# Editing a minibinder against a bacterial SnoaL-like domain-containing protein

The target is a SnoaL-like domain-containing protein from bacteria.

Target sequence: MEQTMSNVPSRRARLAHAAKHAELWNAGKKDEWVASWRTICPGEVRMFDPVGTEEKRGVAAATSDAFDMFQSILRIKMITVQVNGDEMAWVCENVFRTEPDVQTAYSIEIFAWDEAGNLLIKTYYPMPEHVGPDGDPYAHLLDAAGEEHGRSNEDPPPRIG

Starting binder sequence: MKAKELVKDSKKAQKELEYLEEKGSEKGLKLVAVLAKNAKEKGIENYDSYFAIAAYVSEENEQ

Folding the sequences together gives this model.
Amino acid sequence: MEQTMSNVPSRRARLAHAAKHAELWNAGKKDEWVASWRTICPGEVRMFDPVGTEEKRGVAAATSDAFDMFQSILRIKMITVQVNGDEMAWVCENVFRTEPDVQTAYSIEIFAWDEAGNLLIKTYYPMPEHVGPDGDPYAHLLDAAGEEHGRSNEDPPPRIG
Amino acid sequence: MKAKELVKDSKKAQKELEYLEEKGSEKGLKLVAVLAKNAKEKGIENYDSYFAIAAYVSEENEQ
């Protein structure tokens, strides 16, 4: 009978974060943007952004660093959010501006919490057929080095419900 | 400042930069240049995943 206190953020908390995510990012409100993430990260955070790259551990690496790297040139729009059980998925429109260029890419992020409130985030970008022979944009870079990148497909995700 | 100088310490970032240079991806290289500058200014050491995002974005938007 381990029917327990769950530390998974409520549906309301997750939807509230999703509603503020793009607004706070676009407004350049770093502290508020990171604080909004903390409302849905009660435990530890592991993030693969994008999938195929090394794990980012902790809220700072998963949020604050991304803000510092990208906010100056990136504006986002929340397209859709779905919350089911201990999981969430959303689609964002990402518009990168490096004058005079404007580039748009849609990303999909999936979120899975375990009962302790630990969060696993995986971020997917569109993979046009011409990106690489296997449809994985890293395949041509990783194999050339002869080194297997630490992709997290071996780590079990939190339960998907 | 040149992205090559920043990426000296990361084999993966070097390969990502080389990939964009070989493709002639002007837009990807512009993204990497901004990311390299931001990484240096903010002291971010785990920057190679962000260069990967530049590759995704430029591949999606390249003609």

All structures here are computed models, and the effects on binding are predicted from them rather than measured.

## Round 1: I44W

With I44W, predicted affinity is much lower, and the starting design remains the parent. Binder Ile44 sits in the loop between helices 3 and 4, against target Asp65 and Met69. Tryptophan keeps the same neighbours, and binder Tyr56 even gains target Met127, so the contacts don't explain the drop. The indole may simply be too bulky here.

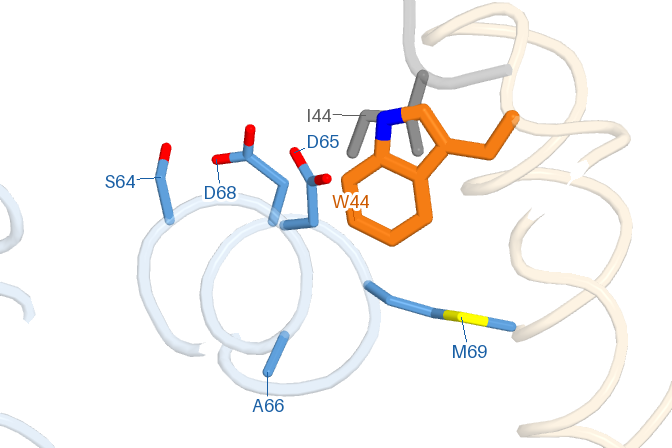
I44W near target Asp65 and Met69, with the old side chain in gray, the new one in orange and target residues in blue. These views use one predicted model apiece and draw its polar contacts as dashes; only those that persist from model to model count as bonds in the text.

## Round 2: K42E

K42E is predicted to be strongly deleterious and is dropped. In the parent, Lys42 on helix 3 lies against target Asp68, whereas the variant cannot be placed reliably on the target. Repulsion is a reasonable inference, since the edit puts a carboxylate beside an acidic residue.

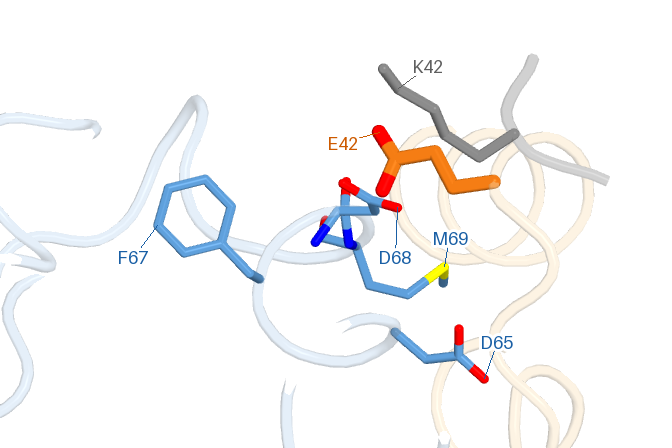
K42E, with the variant overlaid on the parent's pose near target Asp65, Asp68 and Met69.

## Round 3: K42I

The predicted effect of K42I is strongly negative, so the parent keeps its lysine. Isoleucine still touches target Asp68 and adds Met69. Elsewhere, binder Lys12 gains a salt bridge to target Glu54, while binder Asn38 loses its hydrogen bond to target Ser72. Both replacements at position 42 remove a positive charge near the target aspartate, which suggests that this charge matters more than extra hydrophobic contact.

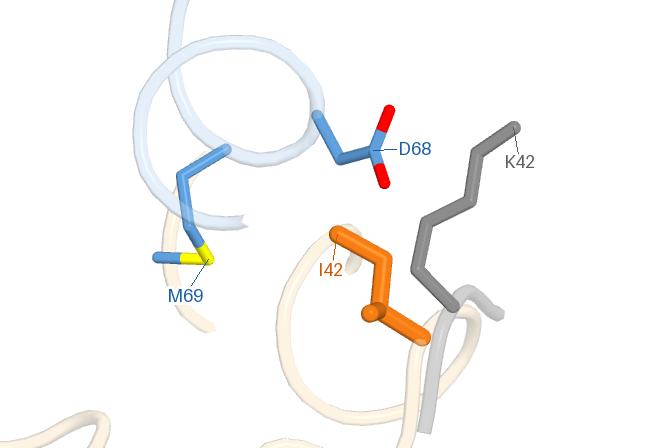
K42I beside target Asp68 and Met69.

## Round 4: L35P

L35P is predicted to be very harmful and is discarded. Binder Leu35, within helix 3, rests on the hydrophobic side chains of target Met69 and Phe70, and with proline no dependable binding arrangement emerges. Proline lacks both leucine's reach and a backbone amide hydrogen, so it probably compromises the packing and the helix together.

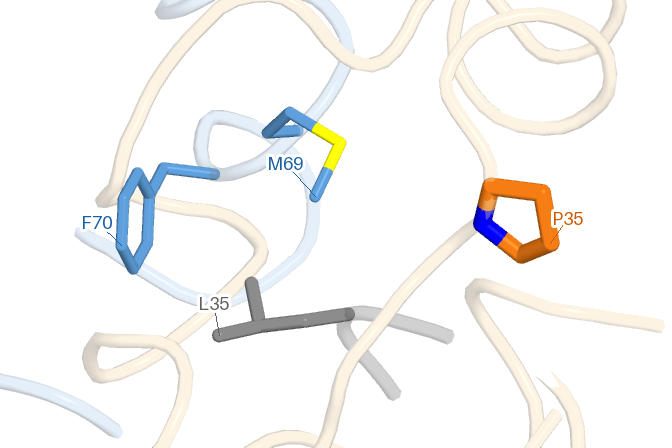
L35P, superimposed on the parent's pose beside target Met69 and Phe70.

## Round 5: V57I

Predicted affinity is lower with V57I, and the parent stands. Binder Val57 on helix 4 meets the target's strand residues Phe96, Gln103 and Ala105. Isoleucine trades target Gln103 for Tyr125, and binder Glu59 picks up target His130. Valine may already fill this space, leaving little room for an added carbon.

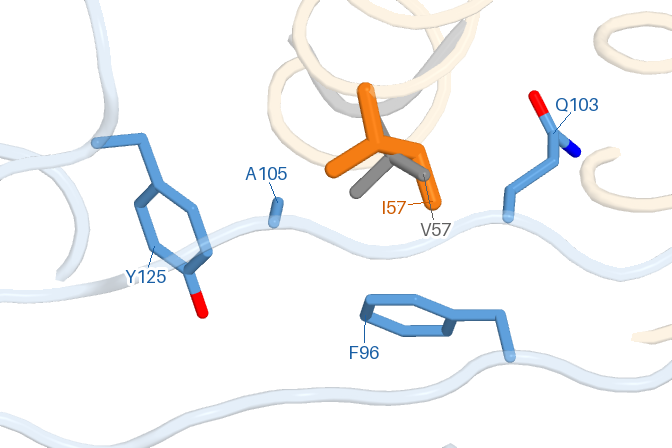
V57I among target Phe96, Gln103, Ala105 and Tyr125.

## Round 6: Y56M

Y56M is predicted to be neutral and is not carried forward. Binder Tyr56 on helix 4 contacts target Pro50, Tyr125 and Pro137; methionine exchanges the last of these for Tyr138. Binder Tyr19 and Ala55 also reach target Tyr138, and binder Ile53 reaches target Asp49. A flexible hydrophobic chain can apparently stand in for the ring.

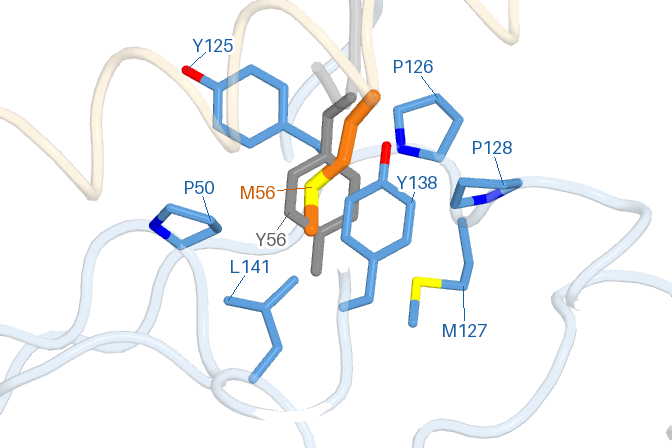
Y56M with surrounding target residues, including Pro50, Tyr125 and Tyr138.

## Round 7: A52Y

A52Y has a negative predicted effect and is set aside. Binder Ala52 on helix 4 touches target Pro50. Tyrosine gives up that contact for target Thr53, while binder Ile44 gains target Asp68. Perhaps the rigid ring cannot settle against this target loop without leaving the proline.

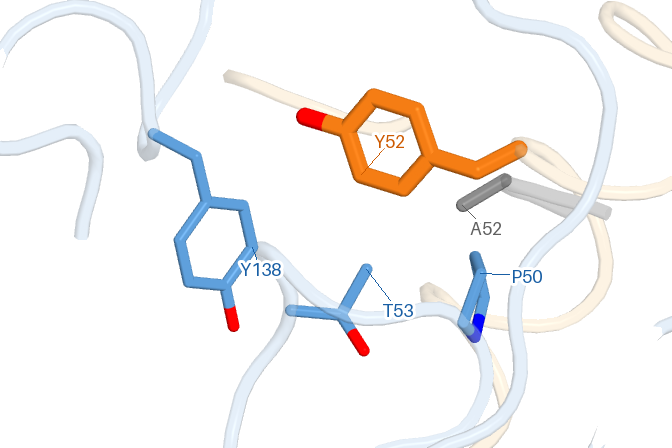
A52Y near target Pro50, Thr53 and Tyr138.

## Round 8: V34I

V34I is predicted to be deleterious, so valine stays. Binder Val34 on helix 3 leans on target Ile73, and isoleucine extends that contact to Thr98. Elsewhere, binder Tyr47 meets target Met69, but binder Asp48 comes close to target Glu54. That pairing of like charges, or crowding by the larger side chain, could outweigh the added packing.

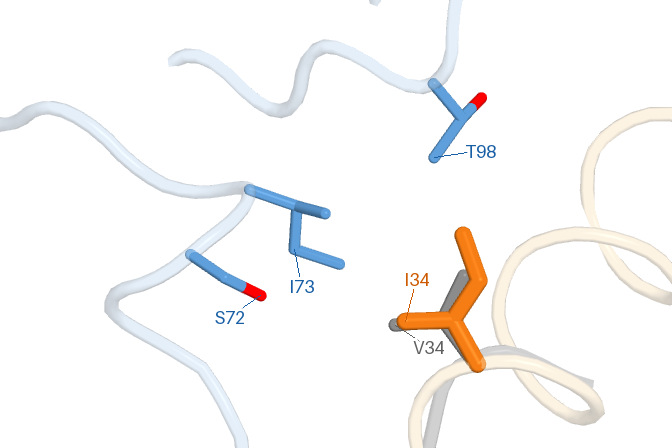
V34I beside target Ser72, Ile73 and Thr98.

## Round 9: A52R

With A52R, predicted affinity is higher, and this variant becomes the parent. Arginine keeps alanine's contact with target Pro50 and adds Thr53, whereas tyrosine held only the threonine. Its long, flexible chain plausibly follows the target loop better than a ring does, and its charge may suit the nearby acidic residues. Binder Lys12 also forms a salt bridge with target Glu54, although the same bridge was not enough to rescue K42I.

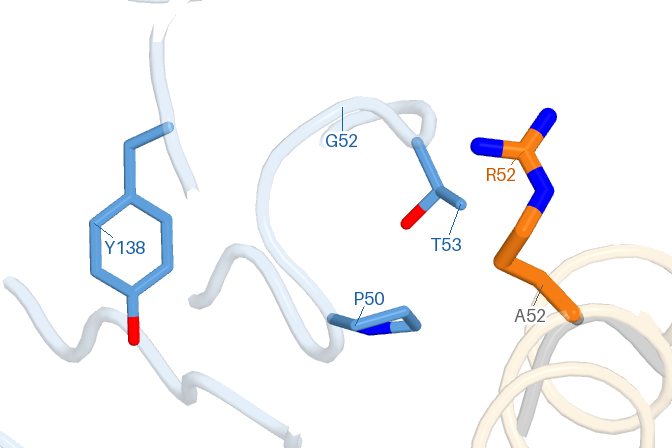
A52R with target Pro50, Gly52, Thr53 and Tyr138.

## Round 10: Y50K

Against the new parent, Y50K is predicted to be severely harmful and is rejected. Binder Tyr50 on helix 4 nestles among target Lys56, Ala66, Met69 and Phe70. Lysine retains the methionine and phenylalanine contacts and makes a salt bridge to target Asp49, but loses the others. The ion pair probably cannot repay the cost of removing the ring and putting a charge in a largely hydrophobic setting.

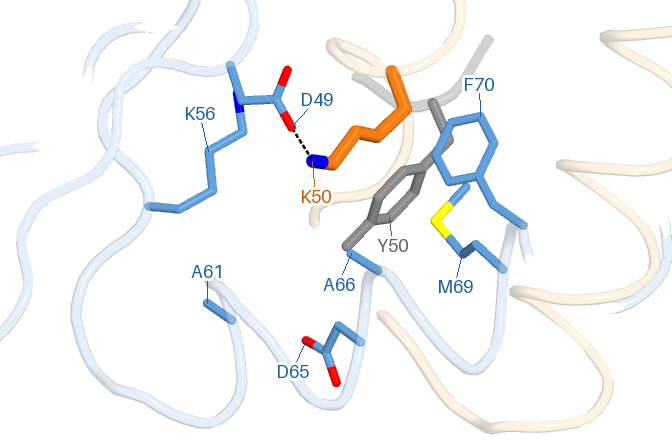
Y50K among target residues including Asp49, Lys56, Ala66, Met69 and Phe70.

## Round 11: A55L

A55L is predicted to be harmless but brings no advantage, leaving the parent unchanged. Binder Ala55 on helix 4 has no consistent partner, while leucine reaches target Tyr138. Binder Lys12 also gains target Leu142 and Glu147, and binder Lys15 gains target Ala144. These additions may be too peripheral to matter.

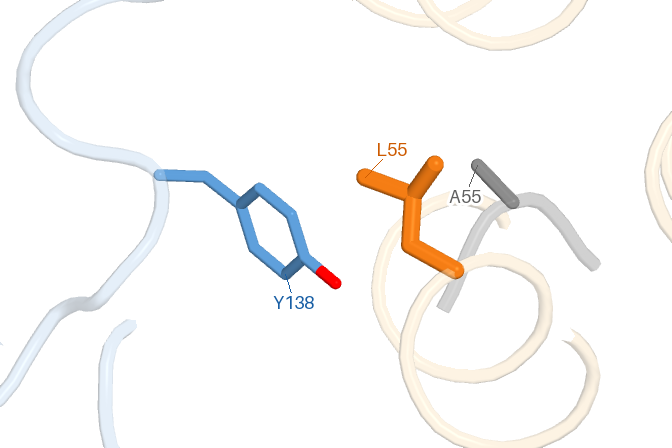
A55L next to target Tyr138.

## Round 12: K12E

Predicted affinity is far lower with K12E, which is not kept. Binder Lys12 on helix 2 pairs with target Glu54, and glutamate finds no lasting contact in its place. Binder Val57 also loses target Ala105. The charge reversal likely turns attraction into repulsion, so the penalty may exceed the worth of the salt bridge alone.

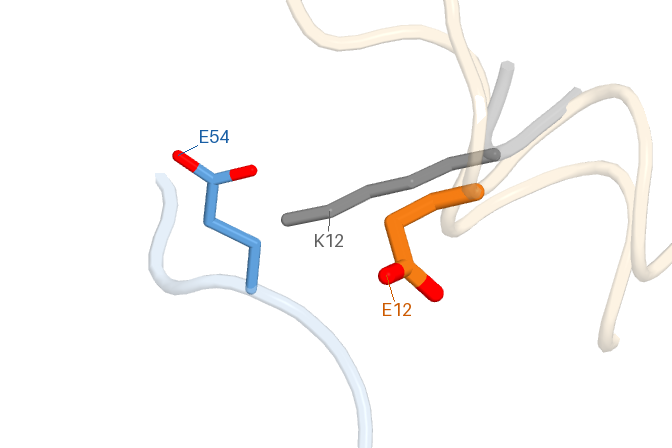
K12E and target Glu54.

## Round 13: E62T

The predicted effect of E62T is negative, and glutamate is retained. Neither side chain at this helix 4 position holds a persistent target contact. However, neighbouring binder Asn61 loses both its contact with target Gln103 and its hydrogen bond to the backbone of target Thr104, while binder Leu31 gains target Thr98. Threonine is beta-branched and a poorer helix former, so it may unsettle the end of the helix.

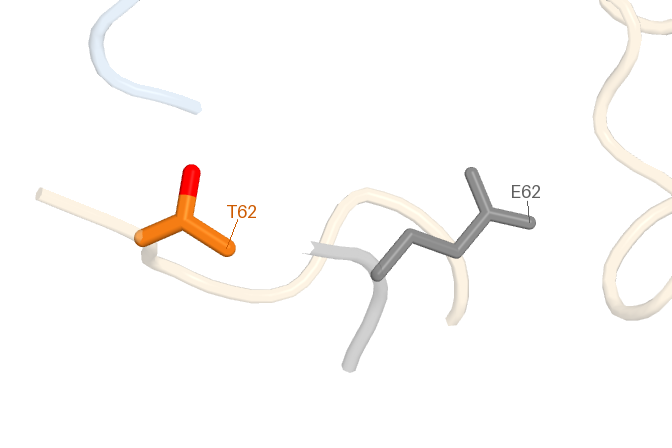
E62T, with the parent binder overlaid on the variant's pose and no target residue near enough to draw.

## Round 14: E60Y

E60Y is predicted to be beneficial and joins A52R in the parent. Both the old and new side chains on helix 4 touch target Pro126, but an aromatic face is generally a better partner for a proline ring than a carboxylate is. The benefit may also be partly indirect: binder Tyr19 gains contact with target Leu141, the backbone of binder Ala55 hydrogen-bonds to target Tyr138, and binder Gln63 meets target Pro128.

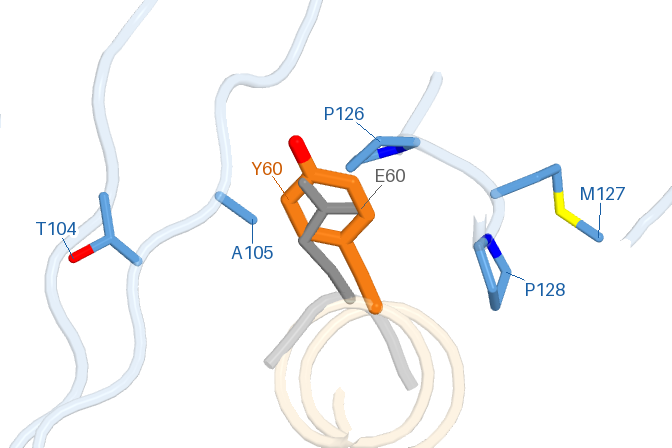
E60Y near target Pro126, Met127 and Pro128, along with Thr104 and Ala105.

## Round 15: E16Q

Relative to the A52R/E60Y parent, E16Q has lower predicted affinity and is dropped. Binder Glu16 on helix 2 only grazes target Leu141. Glutamine brushes that residue and target Tyr138, while binder Tyr50 gains target Asp65. These small changes offer no clear explanation for the result.

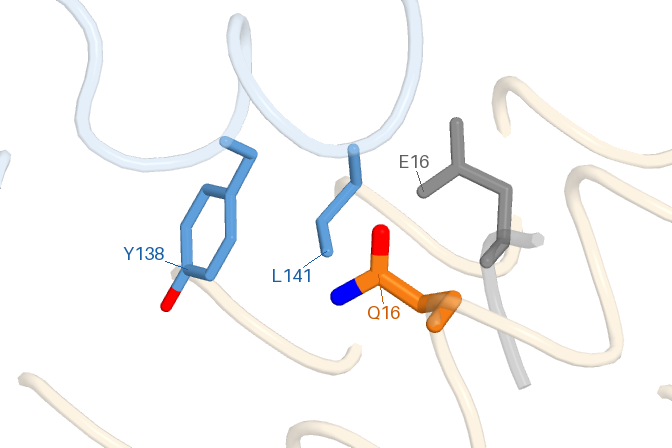
E16Q near target Tyr138 and Leu141.

## Round 16: K27R

K27R is predicted to be neutral, so lysine remains. Binder Lys27 on helix 3 lies along target Asp101 and Gln103; arginine keeps both and forms a salt bridge with the aspartate. It may add little because the position is already positive and binder Lys30 already pairs with that carboxylate.

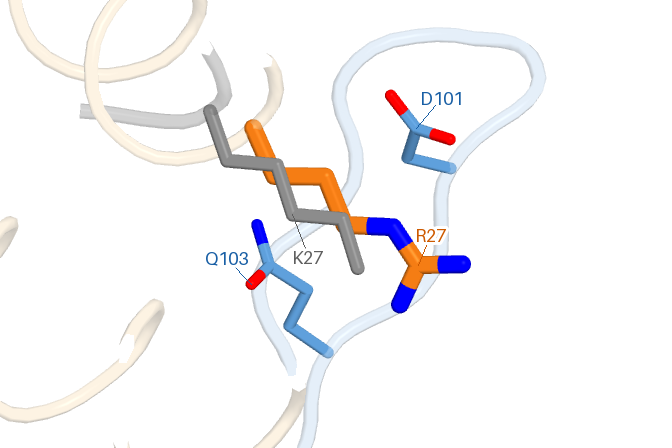
K27R beside target Asp101 and Gln103.

## The resulting design: A52R/E60Y

The best design overall carries A52R/E60Y. Its predicted affinity is much higher than that of the starting binder, and its interface is modelled with confidence.

Final binder sequence: MKAKELVKDSKKAQKELEYLEEKGSEKGLKLVAVLAKNAKEKGIENYDSYFRIAAYVSEYNEQ

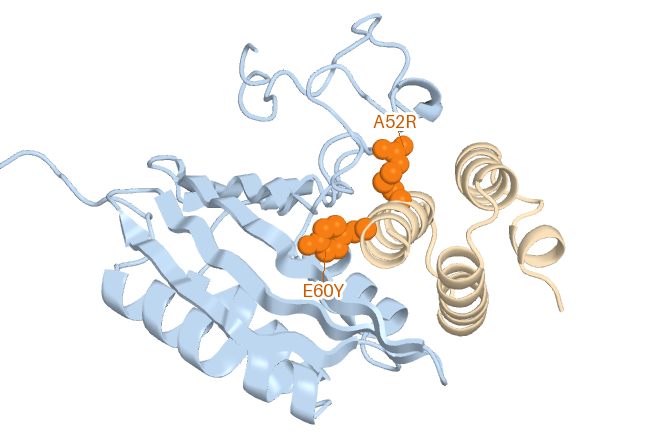
The whole final complex, with the target in pale blue, the binder in pale orange and the A52R/E60Y side chains as orange spheres.

## What this target wants from a binder

The predictions favor a closely fitted hydrophobic centre carried by binder helices 3 and 4. Binder Leu35 and Tyr50 cover target Met69 and Phe70, with binder Ile44 alongside. Valine is preferred to isoleucine at binder positions 34 and 57, while position 56 accepts tyrosine or methionine. The modelled gains come against target loops: a long, flexible arginine at binder position 52 spans target Pro50 and Thr53, also reaching Tyr138 and Leu141 in the final model, and an aromatic ring at binder position 60 meets target Pro126.

Around that centre, the predictions favor positive side chains facing the target's acids: binder Lys12 at target Glu54, binder Lys42 at target Asp68, and either lysine or arginine at binder position 27 near target Asp101. They also favor keeping binder Glu16 and Glu62, despite little direct contact. They argue against reversing the charge at binder position 12 or 42, putting proline at 35, adding bulky rings at 44 or 52, and trading the aromatic packing at 50 for a salt bridge.